# Substitutions in a minibinder against a polyketide cyclase family protein

The target was a protein, or possibly one domain, of the polyketide cyclase / dehydrase and lipid transport family: MPTVSRTFSVSPPPRVVVEYLKDFANAVEWDPGTQRCTRIDSGAIDVGASWHNVSRIFGFTAELTYTLDTLGDGSIVFVGKNKGSTSVERIYIDAASTGSVITYRNELEMHGLLVLLNPLLKLAFEKLANETEKQLTTVLNRLPIEEKK

The starting design was a 93-residue minibinder: LRREDAERVEVDGYTVLIFRDGEPVGEEFDDASEEALERGERIAEEVAREHGFSRVALIKPLVLEGVRYLVYRTAVRTPDGSMAKRYIFVPAD

Predicted complex (target, then binder):
Amino acid sequence: MPTVSRTFSVSPPPRVVVEYLKDFANAVEWDPGTQRCTRIDSGAIDVGASWHNVSRIFGFTAELTYTLDTLGDGSIVFVGKNKGSTSVERIYIDAASTGSVITYRNELEMHGLLVLLNPLLKLAFEKLANETEKQLTTVLNRLPIEEKK
Amino acid sequence: LRREDAERVEVDGYTVLIFRDGEPVGEEFDDASEEALERGERIAEEVAREHGFSRVALIKPLVLEGVRYLVYRTAVRTPDGSMAKRYIFVPAD
Repeated sequence: MPTVSRTFSVSPPPRVVVEYLKDFANAVEWDPGTQRCTRIDSGAIDVGASWHNVSRIFGFTAELTYTLDTLGDGSIVFVGKNKGSTSVERIYIDAASTGSVITYRNELEMHGLLVLLNPLLKLAFEKLANETEKQLTTVLNRLPIEEKK
Repeated sequence: LRREDAERVEVDGYTVLIFRDGEPVGEEFDDASEEALERGERIAEEVAREHGFSRVALIKPLVLEGVRYLVYRTAVRTPDGSMAKRYIFVPAD
């Protein structure tokens, strides 16, 4: 099962980061693969919120349904599923003197015969994780520093 | 991405490209001046504002079909309620 992890610093405090990241529709702004992301349910974002995500990666289009599994003061977990795969995206946000330290982890489990692609998927995941860290750092560092209510 | 597939917008004498789809790949460069970077962001923000796109973010400077571009990522809410990604290419020169 391919797993990638990146740890990096951003300038906003954890509460600002969590408020932005908990809305998975914002992935269009930080995830290199996401082309479109649509909220399925309605109302305030809380555990059980879900999105239909359309991604394009290396010419392939993937559609997954993501559900917000965990939402805490410094932790967010999204679980994405389709027929052939399960993706678990774990985001940990720790306070630091410079703002926040983000730990981003992604696990992708392929089902059935697709499991034979795991070695190639690991390389692709490492490349995507580098780009994700770059784009996520950029977007988070441009968020307003002041809290908004 | 092909330049012929982009929507074109003229701003301040520059031909700006807008892409609705694809991955921005190409040879990167790192020698854009501060003035070019400031101009590029200003133009990209203007284009985004006029089209109802969200805030822009520079993702990379790259060469597309011999032209040096500053590539900005942005997003739009489509009529069906989705958030969709857009790219804005502003000439660096």

The site on the target included a strand from Gln35 to Thr38, the loop before it, and the stretch from Arg56 to Gly59. Helices contributed Ala25, Val28, Glu29, Gln135, Thr138 and Arg142, giving a mixture of charges, small hydrophobic patches and exposed backbone.

All structures and binding outcomes here are predictions from a modelled interface, not measurements. Each design was made from, and compared with, the best one so far, called the parent sequence. Substitutions always refer to the binder.

## Arg73Lys + Thr78Glu + Ser82Ala

Among these strand residues, Arg73 lay against target Glu29 and hydrogen-bonded to its backbone, Thr78 had no steady partner, and Ser82 touched and hydrogen-bonded to target Thr38. The substitutions left a stronger predicted binder, which became the parent sequence.

Lys73 bonded to target Gln135 and the backbone of Val28 and Asp31, Glu78 formed a salt bridge with target Arg36, and Ala82 stayed against target Thr38. The new polar contacts plausibly helped, though no substitution could be credited alone.

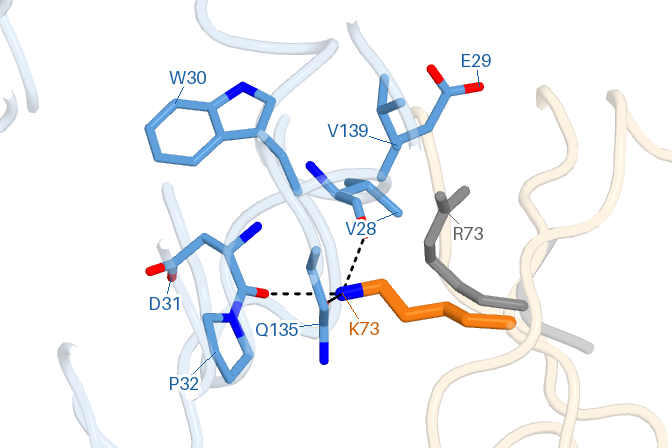
Arg73Lys, with the old side chain gray, the new one orange, and target residues including Val28, Glu29, Asp31 and Gln135 blue. In every panel, a dashed line is a polar contact in that particular model; the text counts only contacts that most of the models share.

## Ala75Phe + Asp80Met

Strand residue Ala75 rested on target Val28, and loop residue Asp80 formed a salt bridge with target Arg36. Put simply, the pair was predicted to make the binder stick far less tightly, and it was dropped.

The complex could not be modelled reliably. Phenylalanine may have crowded a space suited to a methyl group, while methionine could not replace the lost charge.

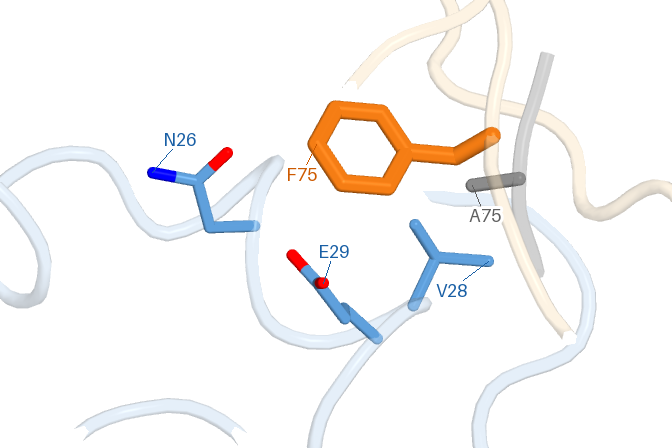
Ala75Phe beside target Asn26, Val28 and Glu29.

## Ala82Leu

Ala82, in the binder's fifth strand, sat against target Thr38. Predicted affinity after Ala82Leu stood far below that of the parent sequence, so alanine stayed.

No dependable binding arrangement emerged. Because this substitution came alone, the loss belonged to leucine, probably because it was too bulky for the close approach of the two proteins' strands.

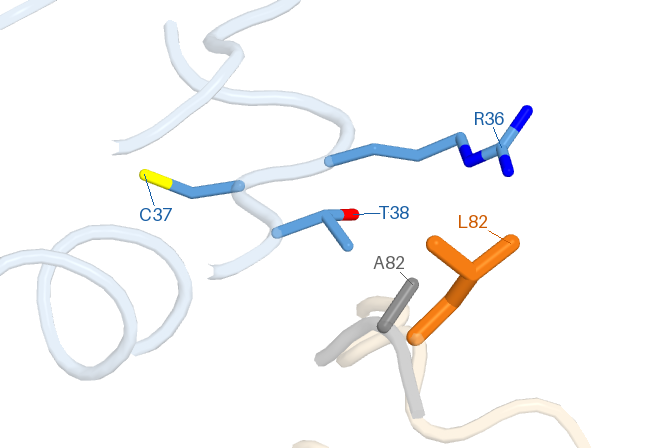
Ala82Leu beside target Arg36, Cys37 and Thr38.

## Gly22Asn + Ala84Phe

Loop residue Gly22 had no steady contact, and strand residue Ala84 only grazed target Val28, Gln35 and Arg36. The model suggested that the pair left affinity far lower than before, and neither was kept.

The binder's placement was too uncertain to read contacts from. Light contact need not mean room for an aromatic ring, although replacing a flexible glycine could also have strained the loop.

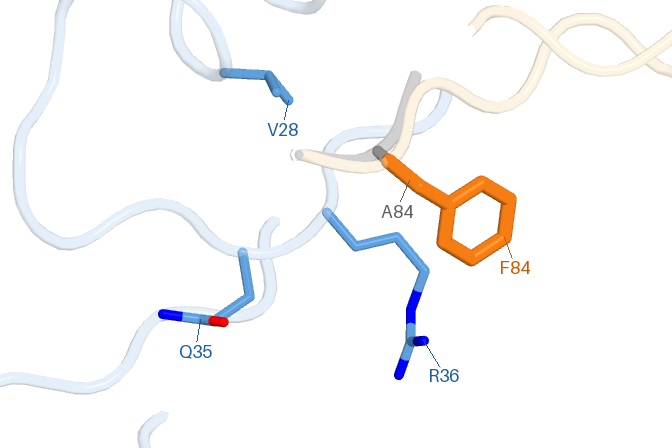
Ala84Phe near target Val28, Gln35 and Arg36.

## Lys85Ala

Lys85, in the fifth strand, lay against target Gln35, with a backbone-to-backbone hydrogen bond and a further bond to that residue. Lys85Ala left the design a stronger binder in the model and entered the parent sequence.

Ala85 kept the packing and backbone pairing. Binder Lys73 gained bonds to the backbone of target Pro32 and Thr34 while releasing Glu29 and Gln135, and binder Ile59 lost a backbone bond to target Lys134. Removing one lysine may have let the other settle into the target loop without a competing positive charge.

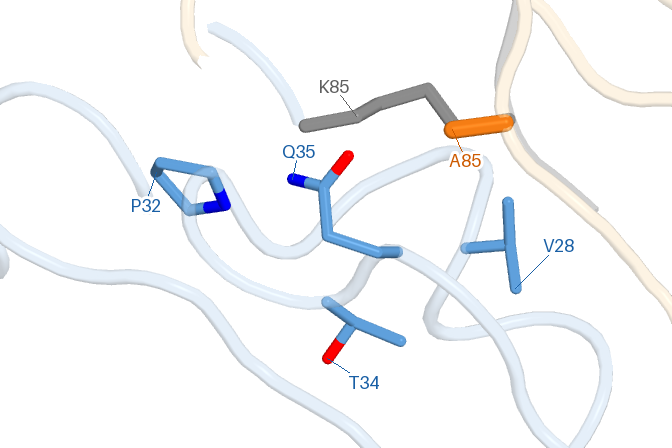
Lys85Ala near target Val28, Pro32, Thr34 and Gln35.

## Arg55Gln + Val56Leu + Tyr87Phe

Loop residue Arg55 formed a salt bridge with target Glu29 and touched target Val139. Val56 bonded through its backbone to target Arg142, and strand residue Tyr87 hydrogen-bonded to target Gln35. In short, the modelled binder stuck less tightly after these substitutions, which were set aside.

Gln55 touched both partners without a salt bridge, Leu56 kept the backbone bond, and Phe87 only brushed target Gln35. Losing the charge pair, the tyrosine hydroxyl or both was the likely cost.

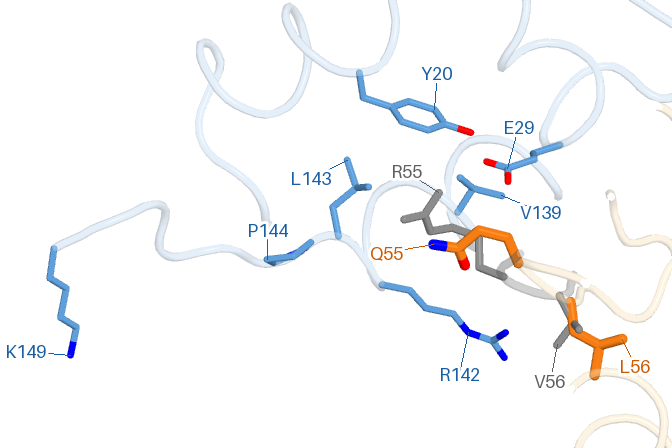
Arg55Gln + Val56Leu with target residues including Glu29, Val139 and Arg142.

## Gly22Ile + Glu41Asp

Gly22 made only glancing contact with target Gln35, while helix residue Glu41 formed a salt bridge with target Arg142. Computed affinity afterwards stood above that of the parent sequence, and both substitutions were carried forward.

Ile22 made a backbone hydrogen bond to target Gln35, binder Asp21 gained a salt bridge with target Arg56, and Asp41 had no steady partner. Isoleucine may have helped by restricting the loop's shape, but its effect was not separated from that of Asp41.

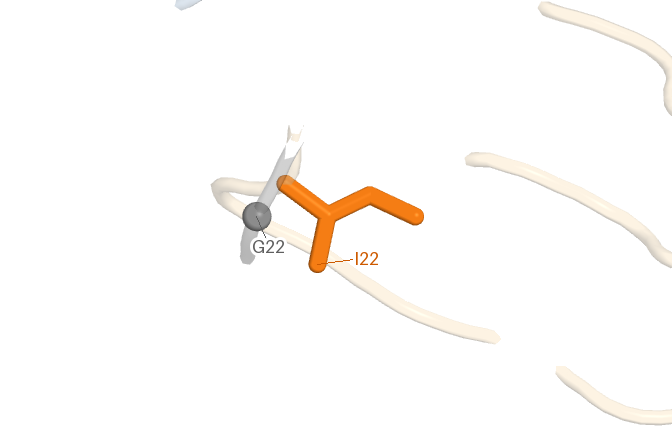
Gly22Ile, with no target residue close enough to be drawn.

## Asp21Asn

Loop residue Asp21 formed a salt bridge with target Arg56. The model suggested that Asp21Asn left affinity about where it was, and the parent sequence kept aspartate.

Asn21 only skimmed target Gln35 and Arg56, while binder Ala82 gained contact with target Arg36. The salt bridge apparently contributed little net benefit, as is common where water competes for charged groups.

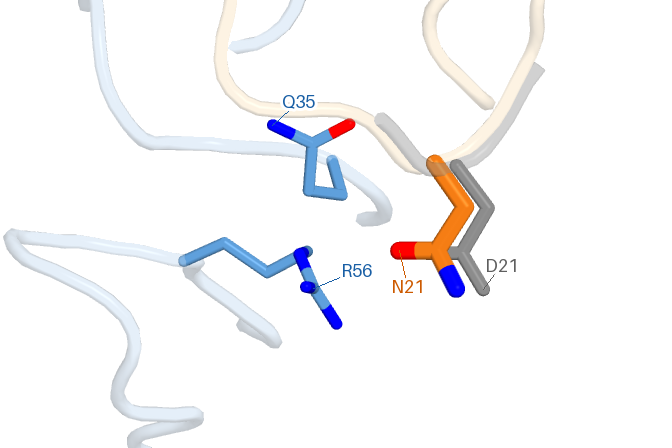
Asp21Asn near target Gln35 and Arg56.

## Ile22His + Ser54Lys + Ala82Asn

Ile22 bonded through its backbone to target Gln35, loop residue Ser54 hydrogen-bonded to target Glu29, and Ala82 touched target Thr38. Put simply, this combination was expected to make the binder stick far less tightly, and it was discarded.

His22 bonded to target Arg56 and Asn82 to target Thr38, but Lys54 hardly reached target Glu29. Binder Asp21 and Asp80 lost their salt bridges, and binder Glu23 lost its bond to target Gly59. The larger side chains may have made their new contacts by displacing more useful ones.

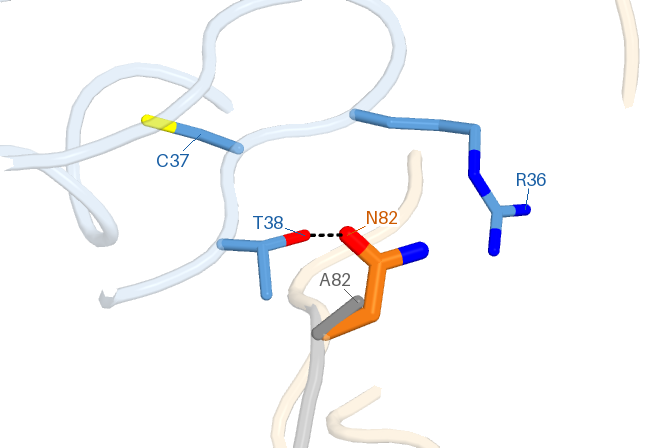
Ala82Asn beside target Arg36, Cys37 and Thr38.

## Ile59Arg

Ile59, in the third strand, leaned on target Gln135. Predicted affinity after Ile59Arg stood below that of the parent sequence, so isoleucine remained.

Arg59 found no steady partner. Binder Asp21 switched from target Arg56 to Arg36, binder Ile22 lost its backbone bond, and binder Arg55 approached the like-charged target Arg142. Replacing compact hydrophobic packing with a long, charged side chain seemed to unsettle the wider interface.

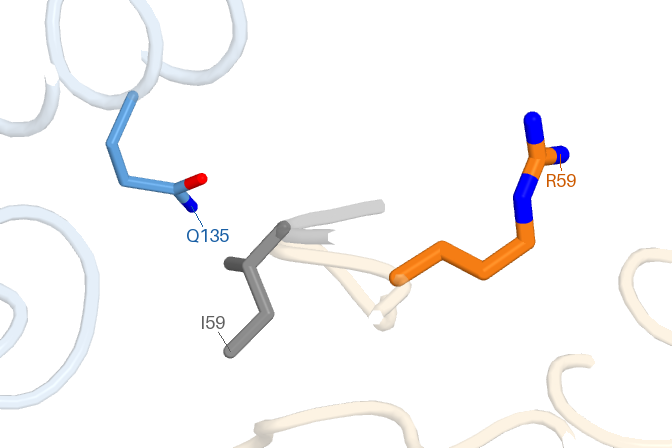
Ile59Arg near target Gln135.

## Ala75Val + Ala82Gly + Ala85Leu

These strand alanines rested on target Val28, Thr38 and Gln35 respectively, with Ala85 also pairing backbone to backbone. The model suggested that the substitutions left affinity far lower than before, and none was adopted.

No trustworthy complex was obtained. Valine and leucine may have overfilled tight spaces, while glycine removed a contacting methyl group and could have loosened the strand.

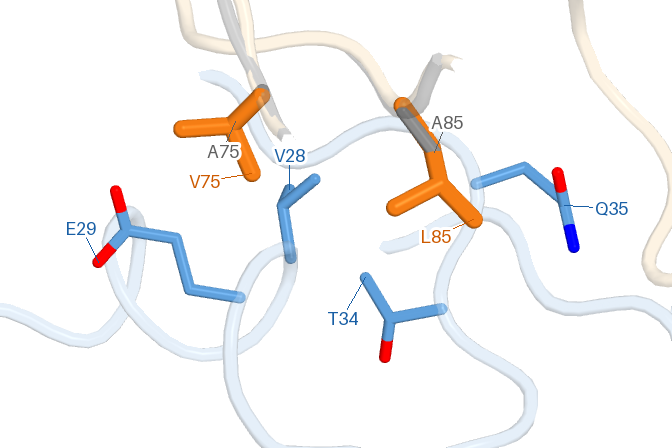
Ala85Leu + Ala75Val laid onto the earlier design's pose, with target Val28, Glu29, Thr34 and Gln35.

## Tyr14Arg + Ala82Ser + Ala85Lys

Tyr14, in the second strand, had no steady target contact, Ala82 touched target Thr38, and Ala85 paired with target Gln35. The substitutions left a far weaker predicted binder and were not retained.

Arg14 found no partner, and Ser82 kept the packing. Lys85 bonded to the backbone of target Asp31, Pro32 and Thr34, while binder Lys73 traded its bond to target Val28 for one to Glu29. Binder Asp21 and Ala57 also lost contacts. Competition between the lysines would fit the Lys85Ala result, although the other substitutions may have contributed.

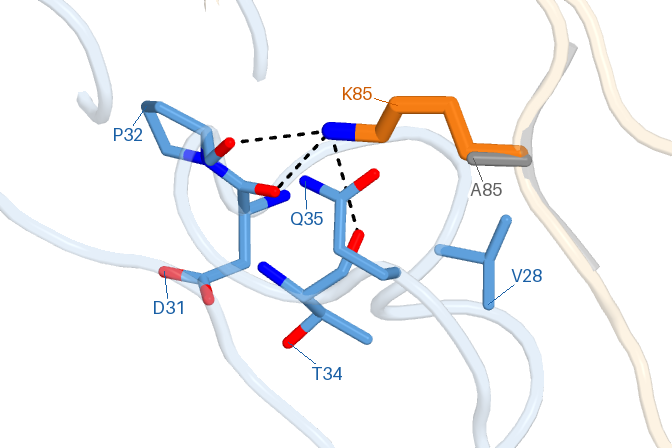
Ala85Lys near target Val28, Asp31, Pro32, Thr34 and Gln35.

## Glu23Ala

Loop residue Glu23 lay against target Ile57 and hydrogen-bonded to the backbone of target Phe58 and Gly59. In plain terms, Glu23Ala made the modelled binder stick less tightly, so glutamate stayed.

Ala23 had no lasting contact, its loop neighbours changed partners, and binder Tyr87 lost its bond to target Gln35. Glutamate probably anchored the loop by accepting hydrogen bonds from backbone amides, which alanine's methyl group cannot do.

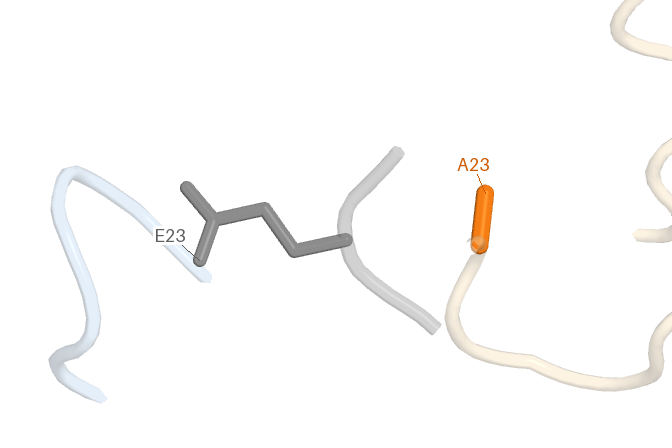
Glu23Ala with the old binder laid onto the new pose and no target residue close enough to be drawn.

## Asp21Pro + Ala82Leu

Asp21 paired with target Arg56, and Ala82 sat against target Thr38. Computed affinity after these substitutions stood far below that of the parent sequence, which was kept.

Pro21 touched target Gln35 in place of its salt bridge. Leu82 still met target Thr38, but binder Asp80 lost its bridge to target Arg36. Leucine's large penalty on its own made it the likelier cause, without clearing proline.

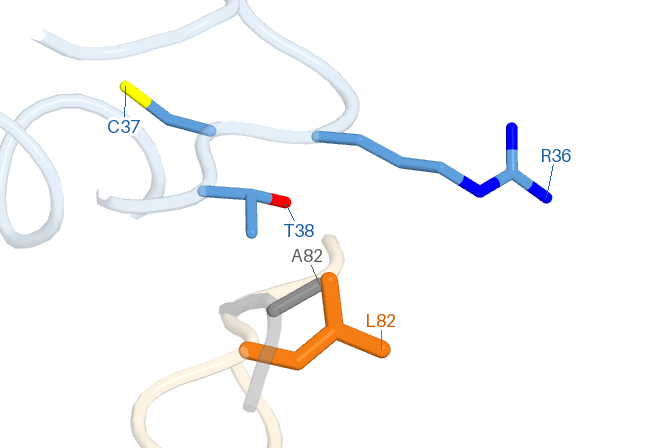
Ala82Leu with target Arg36, Cys37 and Thr38.

## Glu23Lys

Glu23 held the backbone of target Phe58 and Gly59 and touched target Ile57. The model suggested that Glu23Lys left affinity lower than before, and it was not carried forward.

Lys23 merely grazed target Arg56, and binder Ile22 lost its bond to target Gln35. Since alanine also weakened predicted binding, the missing carboxylate was a simpler explanation than charge repulsion alone.

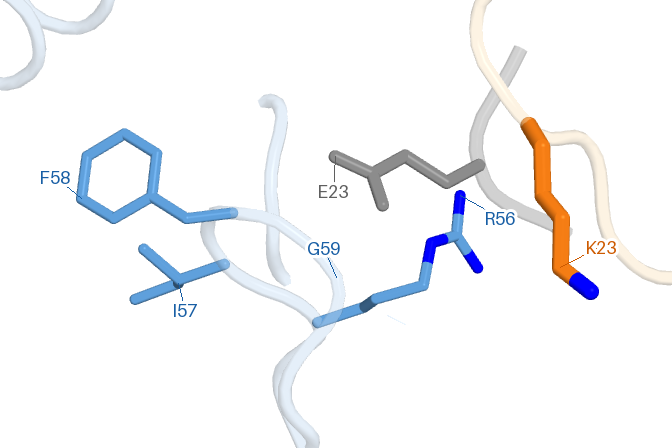
Glu23Lys near target Arg56, Ile57, Phe58 and Gly59.

## The resulting sequence

The best design carried Gly22Ile + Glu41Asp + Arg73Lys + Thr78Glu + Ser82Ala + Lys85Ala. Its interface was modelled with confidence, and its predicted binding was far better than that of the start.

Its sequence was: LRREDAERVEVDGYTVLIFRDIEPVGEEFDDASEEALERGDRIAEEVAREHGFSRVALIKPLVLEGVRYLVYKTAVREPDGAMAARYIFVPAD

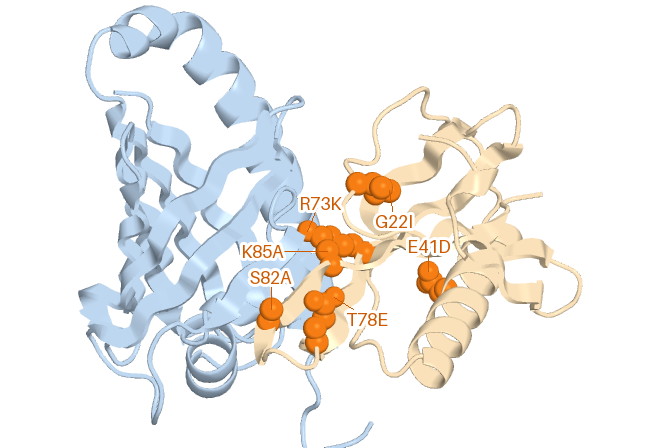
The whole final complex, with the target pale blue, the binder pale orange and side chains that differ from the start as orange spheres.

## What this target wants from a binder

The predictions favored close strand pairing, with binder Met83 and Ala85 bonded to the backbone of target Cys37 and Gln35. Small side chains suited this region: alanine beat leucine at binder position 82 and lysine at 85. Larger residues at 75 and 84 also looked risky, though they were tried only in combinations.

Around that strand, the predictions favored side chains that bonded to exposed target backbone: binder Lys73 for target Val28, Asp31, Pro32 and Thr34, and binder Glu23 for target Phe58 and Gly59. Hydrophobic Ile59 on the binder suited target Gln135. The preferred design also placed binder Glu78 and Asp80 at target Arg36, binder Ser54 and Arg55 at target Glu29, and binder Tyr87 at target Gln35, although none was tested alone. The charge at binder position 21 appeared dispensable.

The predictions argued against bulk where the strands met, a second lysine competing for the same target loop, arginine at binder position 59, and loss of the carboxylate at binder position 23.